The binder covers a largely helical patch of an XRE family transcriptional regulator from Pseudomonadota, where a short loop lies between a basic stretch and a more acidic one. The binder is an antibody Fv, numbered sequentially along each chain.

Target: MKLHVFTGGEARALRKKRGLVQADFWEPFGATQSAGSRYESQMDIPEPIQILMNIAFGSEQQASAIVASLRTLGQPKTKRMPQTSQEDGPAAVSDLP

Starting design: VH: EVQLQESGPSLVKPSQTLSLTCSVTGDSIKRDFWSWIRKFPGNKLEYMGYIFPEGETRYHPSLKSRISITRDTSKNQYYLQLNSVTTEDTATYYCARGQLDYWGQGTSVTVSS VL: DIVLTQSPATLSVTPGDSVSLSCRASQSVDDDLHWYQQKSHESPRLLIKYASELLSGIPSRFSGSGSGTDFTLSINSVETEDFGMYFCQQAYSTPLTFGGGTKLEIK

The two are predicted to dock like this:
């Protein structure tokens, strides 16, 4: 399954489009305001946050696939989803939150 | 076009509760976050707090013990309640859309005995 | 709390002059800094968001610059309608704060 790799510039644009302060944007992703500030300007966004951002801003199909894959890890005795997703195309970055 | 209008009393006695209404037309209050700001005599502005579409709020820490921002989505209105007012709460009160791109006209509130 | 210090407190100019208004933050706010105009008996009006993004409908004689702690609002060739108060505001962290304002008045 291929994730879109959000840049700091893209994340900043998504936050600004909603008019949110950094704390309100980044805290749902498990990041502090100060970490979010560094992600927007200087640091790569960590892969766990990339996964969450793909769920938040990706297509419904992409978001559902990511969630379904993760939930196989929590199931006590069923076959897991394959590591390689069969989804068509990567999720597009949405202008809507 | 988005329009906001504040309403409420212009005079409140010390220790009473200030209650203001913001009526919004041209937008649904469920689609954005909404703010209260006040301007003191002497041109000092204070961002009091805001309410999210889901009803969650954020307040200025100095006001947190006595402020409440609420909404009624069926009336497309949101509200400010400020408890235990003193003369230091005398100000012009504004409601505004989250990014502060649309403001109400403001309502002057005097706290005096 | 992030303190925004605006200078000068009052700026007296003749229409046609070009001016710069300063806003200094007590710590970095990146570019999460907005500018407002408030004329007598009116509500504040958002002019510039995120340090340099001019809102639709604002005359192009207004511009903003800066990042981090030092920000400037510039008005190229002041017009009579521009007189009034100007405030900066940071949207970097809570509590959200405003500067003390600069009064732009006719000389």
């Amino acid at each position: 399954m291929k994730l879109h790799v959000f840049t700091g510039g893209e994340a900043r644009a998504l936050r600004k489009k909603r008019g949110l302060v950094q704390a309100d944007f980044w805290e749902p992703f498990g990041a502090t305001q100060s970490a979010g500030s560094r992600y927007e300007s200087q640091m790569d966004i960590p892969e766990p946050i990339q996964i969450l951002m793909n769920i938040a801003f990706g297509s419904e199909q992409q978001a559902s696939a990511i969630v379904a894959s993760l939930r196989t890890l929590g199931q006590p005795k069923t076959k897991r989803m394959p590591q390689t997703s069969q989804e068509d195309g990567p999720a597009a970055v949405s202008d809507l939150p | 076009e988005v329009q906001l209008q504040e309403s409420g009393p212009s005079l409140v006695k010390p220790s009473q509760t200030l209650s203001l209404t913001c009526s919004v037309t041209g937008d649904s209050i469920k689609r954005d976050f909404w703010s209260w700001i006040r301007k003191f005599p002497g041109n000092k502005l204070e961002y009091m707090g805001y309410i999210f579409p889901e009803g969650e709020t954020r307040y200025h820490p100095s006001l947190k013990s006595r402020i409440s921002i609420t909404r009624d989505t069926s009336k497309n209105q949101y509200y400010l309640q400020l408890n235990s007012v003193t003369t230091e709460d005398t100000a012009t009160y504004y409601c505004a859309r989250g990014q502060l791109d649309y403001w109400g006209q403001g309502t002057s509130v005097t706290v005096s005995s | 709390d992030i303190v925004l210090t605006q200078s000068p407190a009052t700026l007296s100019v003749t229409p046609g002059d070009s001016v710069s208004l300063s806003c200094r933050a007590s710590q970095s706010v990146d570019d999460d800094l907005h500018w407002y105009q408030q004329k007598s008996h009116e509500s504040p009006r958002l002019l510039i968001k995120y340090a340099s993004e001019l809102l639709s409908g604002i005359p192009s004689r207004f511009s903003g610059s800066g990042s981090g702690t030092d920000f400037t609002l510039s008005i190229n060739s002041v017009e009579t309608e521009d007189f009034g108060m100007y405030f900066c505001q940071q949207a970097y962290s809570t509590p959200l704060t405003f500067g003390g304002g600069t009064k732009l008045e006719i000389k």

All structures and effects here come from computer prediction, and none has been confirmed by experiment. Each design is compared with the template, the best design so far.

Problem: What follows from heavy-chain F52D and Q99T with light-chain D30W and D32N?

Solution: The set is predicted to destabilize the complex greatly. No reliable pose emerges, but the original residues reach target Asp24, Lys16 and Gly19, Ser37, and Arg15, respectively. Placing an acid near Asp24 while removing Arg15's acidic partner may be costly.

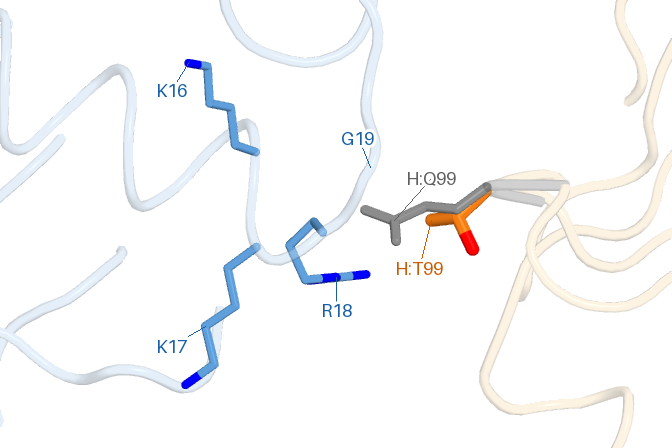
Heavy-chain Q99T is overlaid on the template pose near target Lys16 and Gly19, with the old side chain gray, the new orange and target residues blue. In every panel, a dashed line is a polar contact in that particular model; only those that persist from model to model count as bonds in the text.

Problem: How do light-chain Y50G, E53Y and S93L fare?

Solution: They rank far lower, and the binder's placement is uncertain. Glu53 and Ser93 have little target contact to lose, whereas Tyr50 lies against target Lys16, a support that glycine presumably cannot supply.

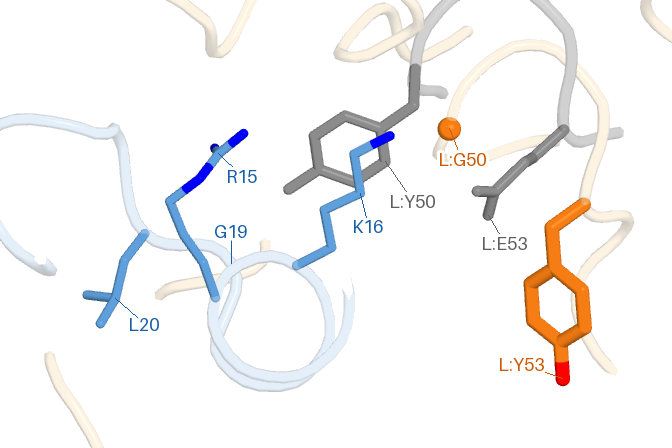
Light-chain Y50G and E53Y are shown with target Arg15 and Lys16.

Problem: What about heavy-chain F52N and R58L with light-chain Y50F?

Solution: This design is inferior by the score and has no dependable pose. In the template, Phe52 rests on target Asp24 and Arg58 pairs with its charge, which leucine cannot do. The effect of removing the tyrosine hydroxyl near target Lys16 is inseparable from these changes.

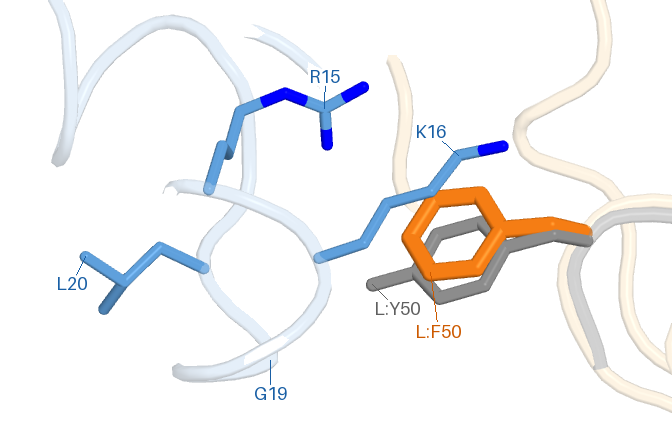
Light-chain Y50F is overlaid on the template pose near target Arg15 and Lys16.

Problem: What does light-chain Y92L do alone?

Solution: It is predicted to stabilize the complex greatly, and it enters the template. Tyrosine lies against target Gln22 and Gln33; leucine keeps the Gln22 contact and adds a backbone-to-backbone hydrogen bond with it. Leucine may simply fit this CDR-L3 site better.

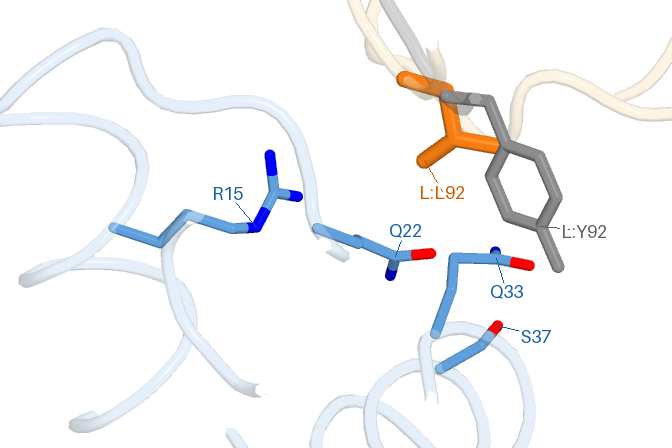
Light-chain Y92L is shown with target Gln22 and Gln33.

Problem: How do heavy-chain F33N and G98N with light-chain A91V and T94R compare?

Solution: They rank higher, and all are carried forward. Where threonine only grazes target Val21, Arg94 forms salt bridges with Asp24 and Glu27. Asn98 adds hydrogen bonds to the backbone of target Arg18 and Gly19, and light-chain Asp30 and Asp32 pair with target Arg12. These gains plausibly outweigh Phe33's lost packing on target Gly19 and Leu20, while position 91 remains marginal.

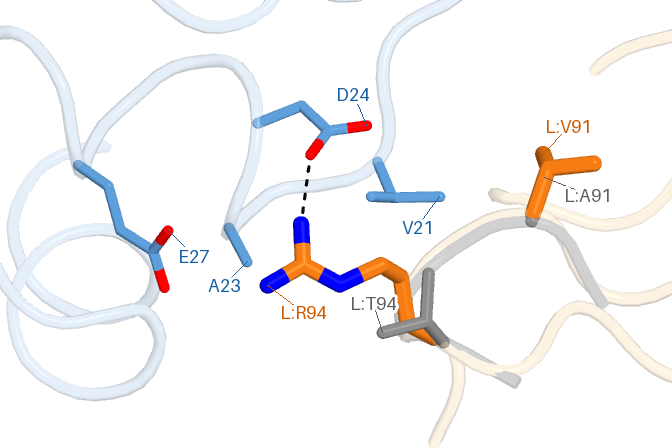
Light-chain T94R and A91V are shown with target Val21, Asp24 and Glu27.

Problem: What results from heavy-chain Y50R with light-chain Y50G, R94L and L96K?

Solution: The combination is computed to be highly unfavorable, with no trustworthy pose. It removes the tyrosines that hydrogen-bond to target Asp24 and Lys16, along with Arg94's salt bridges. It also puts a charge where Leu96 meets nonpolar target Val21. Any of these could contribute.

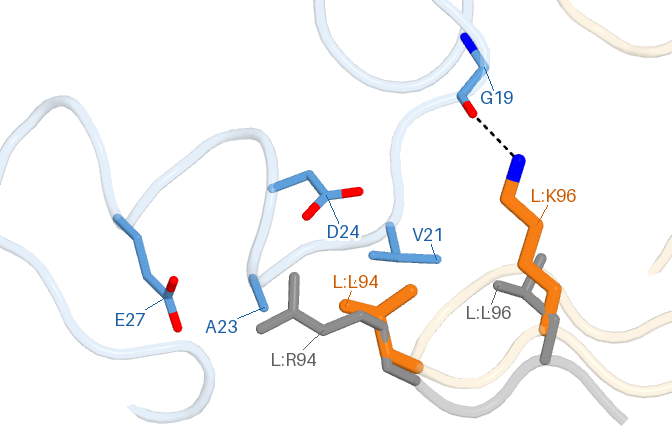
Light-chain R94L and L96K are shown with target Val21, Asp24 and Glu27.

Problem: What if heavy-chain N98G and light-chain V91A and L92Y restore the starting residues?

Solution: The design is far inferior by the score. Gly98 loses the bonds to the target loop, and Ala91 remains marginal. Tyr92 exchanges the backbone bond with target Gln22 for bonds to Gln33 and Ser37, apparently a poor trade given the effect of Y92L alone.

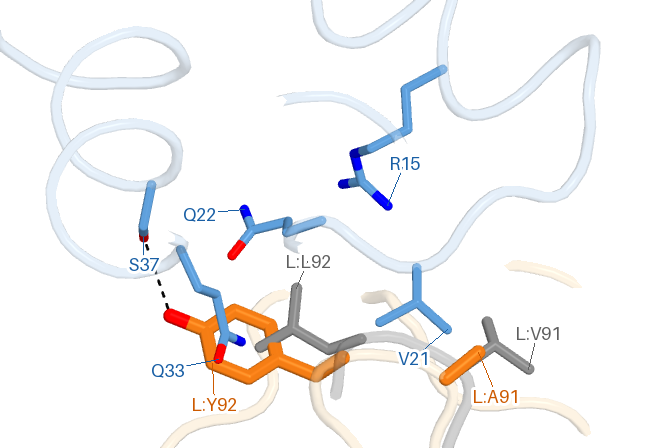
Light-chain L92Y and V91A are shown with target Gln22, Gln33 and Ser37.

Problem: How do heavy-chain Y50F and N98H with light-chain D30F and Y50H perform?

Solution: They rank much lower and leave the pose unresolved. The phenylalanines cannot reproduce the hydrogen bond to target Asp24 or the salt bridge to Arg12, and the histidines may not match the original bonds to the target backbone.

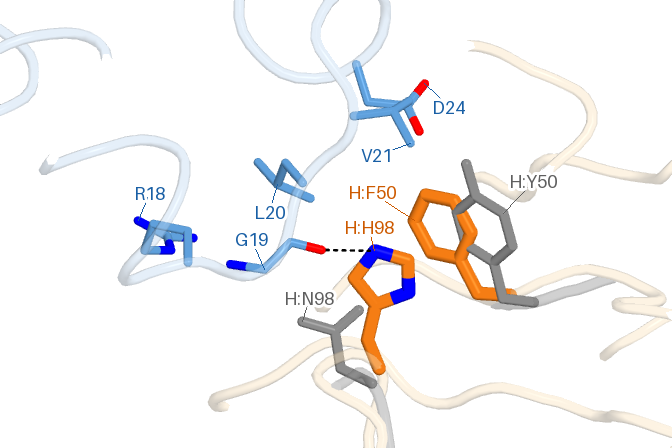
Heavy-chain N98H and Y50F are shown with target Arg18, Gly19 and Asp24.

Problem: What is the effect of heavy-chain R31S and N33L with light-chain L96Q?

Solution: The trio is computed to be favorable and joins the template. Leu33 rests on target Leu20, which asparagine only brushes, and heavy-chain Asn98 now lies against target Gly19. Position 31 still has no steady contact, and Gln96 meets target Val21 as leucine does. The leucine pairing is a plausible cause, though it is not tested alone.

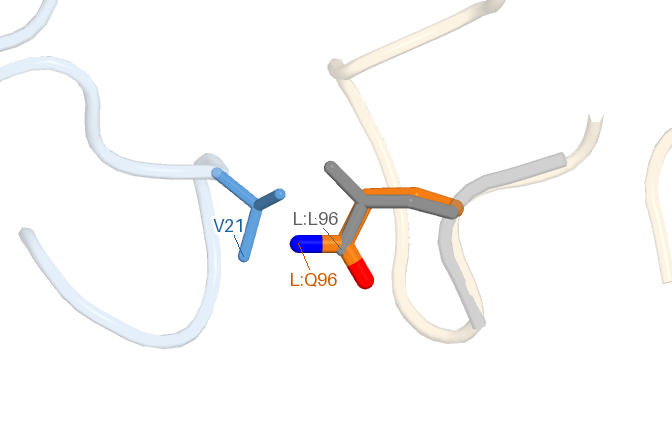
Light-chain L96Q is shown with target Val21.

Problem: Where do light-chain D32E, Y50L and V91L rank?

Solution: They rank far lower. Glu32 keeps the salt bridge to target Arg15, but its longer side chain brings negative charge near target Glu40. Leu50 touches target Lys16 without tyrosine's hydrogen bond, and Leu91 makes little contact. Repulsion and the missing bond may both matter.

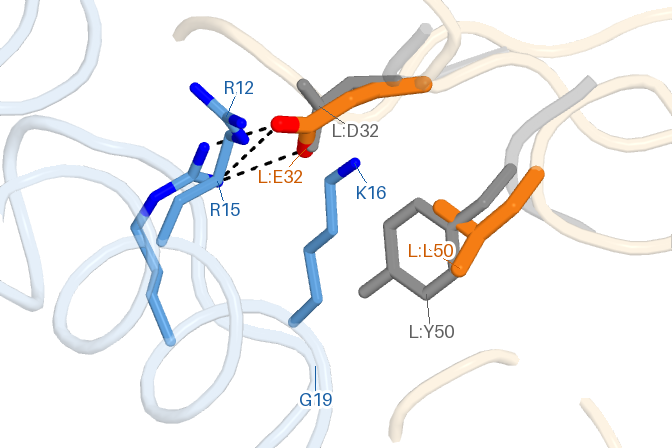
Light-chain D32E and Y50L are shown with target Arg15 and Lys16.

Problem: What comes of heavy-chain Y50F with light-chain D30Y and L92F?

Solution: These replacements are predicted to destabilize the complex sharply. Phe50 lacks the hydroxyl that bonds to target Asp24, and Tyr30 abandons target Arg12. Phe92 retains the backbone bond to target Gln22, so the losses elsewhere, including heavy-chain packing on target Gly19, may explain more.

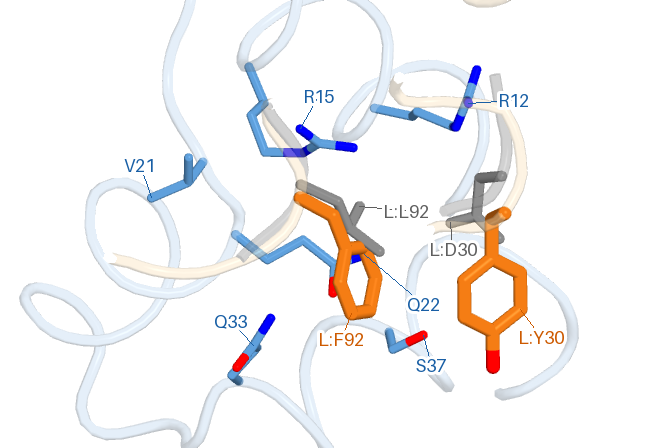
Light-chain L92F and D30Y are shown with target Arg12, Gln22 and Gln33.

Problem: How does heavy-chain F52L combine with light-chain V91R and R94V?

Solution: The result is much inferior by the score. Val94 forfeits the salt bridges to target Asp24 and Glu27, and Leu52 scarcely reaches Asp24. Arg91 only skims the uncharged target loop, so the relocated positive charge seems to find no partner.

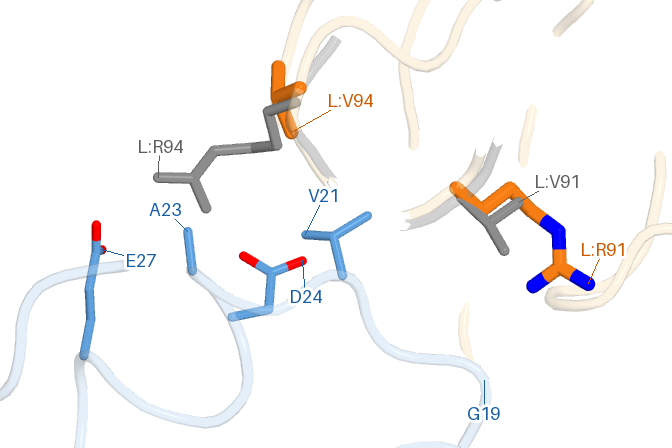
Light-chain R94V and V91R are shown with target Val21, Asp24 and Glu27.

Problem: What does heavy-chain N98D do by itself?

Solution: It is computed to be unfavorable. Asparagine bonds to the backbone of target Arg18 and rests on Gly19, while aspartate, whose side chain cannot donate a hydrogen bond, only grazes them. Heavy-chain Leu33 also loses target Leu20, and light-chain Ser93 loses its bond to target Gln33, suggesting a wider shift.

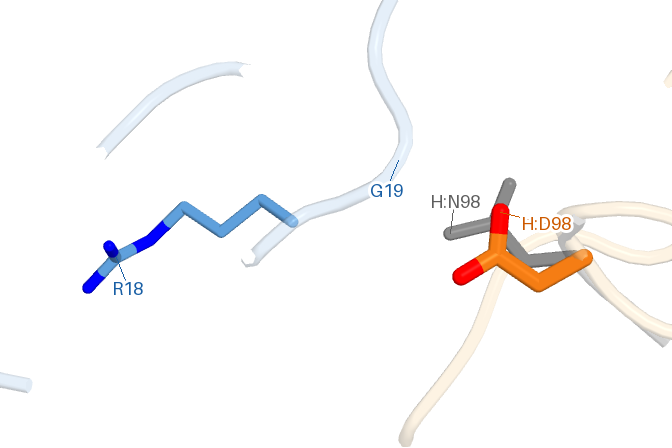
Heavy-chain N98D is shown with target Arg18 and Gly19.

Problem: How do light-chain D32E, V91T, L92P and S93E fare?

Solution: They rank far below the template. Pro92 preserves the contacts with target Gln22, and Thr91 stays marginal. Glu93 touches target Gln33 without serine's hydrogen bond, and Glu32 again approaches target Glu40, possibly adding repulsion.

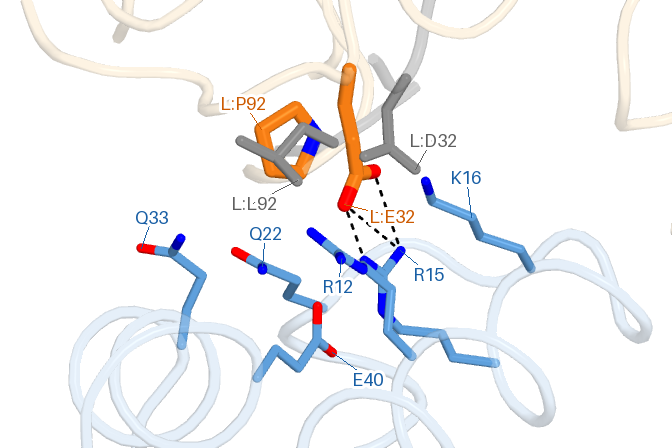
Light-chain L92P and D32E are shown with target Arg15, Gln22 and Glu40.

Problem: What happens with heavy-chain N98W alone?

Solution: It is predicted to destabilize the complex. Tryptophan bonds to the backbone of target Arg18 and Gly19 and covers Gly19 and Leu20, so its own contacts do not explain the result. As with aspartate, the contacts of heavy-chain Leu33 and light-chain Ser93 disappear, suggesting that asparagine better suits the surrounding interface.

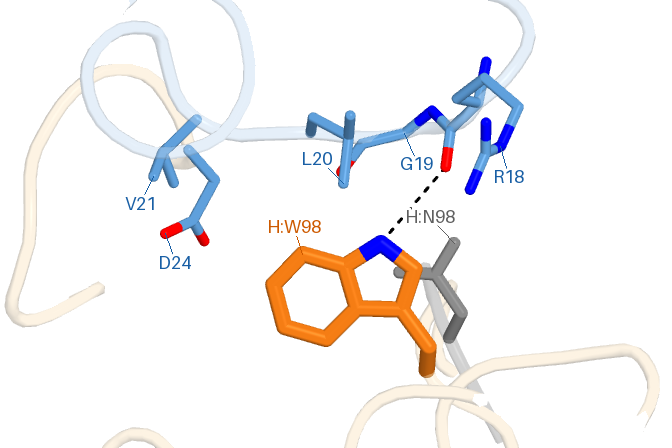
Heavy-chain N98W is shown with target Arg18, Gly19 and Leu20.

Problem: What do heavy-chain F52Y and light-chain V91M and R94Y yield?

Solution: Together they are computed to be strongly unfavorable. Tyr52 adds a hydrogen bond to target Asp24, heavy-chain Arg58 pairs with target Glu27, and Met91 stays marginal. Tyr94, however, loses both of arginine's salt bridges, and the gains apparently do not compensate.

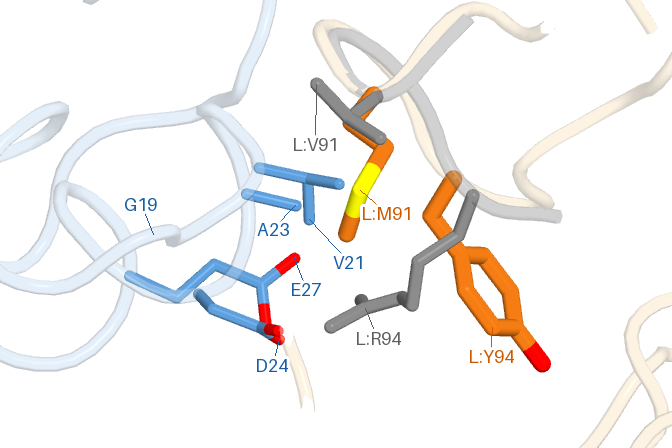
Light-chain R94Y and V91M are shown with target Val21, Asp24 and Glu27.

The best design carries heavy-chain R31S, F33L and G98N and light-chain A91V, Y92L, T94R and L96Q. It ranks far higher than the start, and its interface is predicted with confidence.

Final design: VH: EVQLQESGPSLVKPSQTLSLTCSVTGDSIKSDLWSWIRKFPGNKLEYMGYIFPEGETRYHPSLKSRISITRDTSKNQYYLQLNSVTTEDTATYYCARNQLDYWGQGTSVTVSS VL: DIVLTQSPATLSVTPGDSVSLSCRASQSVDDDLHWYQQKSHESPRLLIKYASELLSGIPSRFSGSGSGTDFTLSINSVETEDFGMYFCQQVLSRPQTFGGGTKLEIK

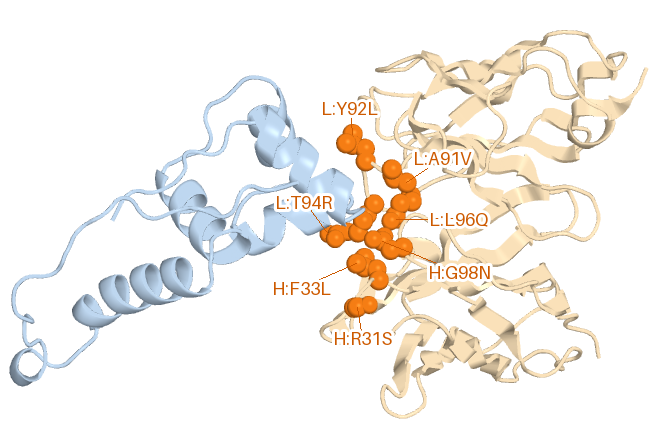
The final complex is shown with the target pale blue, the binder pale orange and the changed side chains as orange spheres.

The predictions favor a binder that matches both charged sides of this patch. Light-chain Asp30, Asp31 and Asp32 face target Arg12, Arg15 and Lys16, and light-chain Tyr50 packs against Lys16. Target Asp24 and Glu27 take light-chain Arg94, with heavy-chain Arg58, Tyr50 and Phe52 also surrounding Asp24.

Along the target loop, the preferred partners are heavy-chain Asn98 and Gln99 for backbone hydrogen bonds, heavy-chain Leu33 against Leu20, and light-chain Gln96 against Val21. Light-chain Leu92 at target Gln22 is the clearest single gain, and neighboring light-chain Ser93 bonds to target Gln33.

The predictions disfavor aspartate or tryptophan at heavy-chain 98 and tyrosine at light-chain 92. Less certainly, because these changes come in groups, they argue against removing light-chain Arg94, replacing either Tyr50, or lengthening light-chain Asp32 toward target Glu40.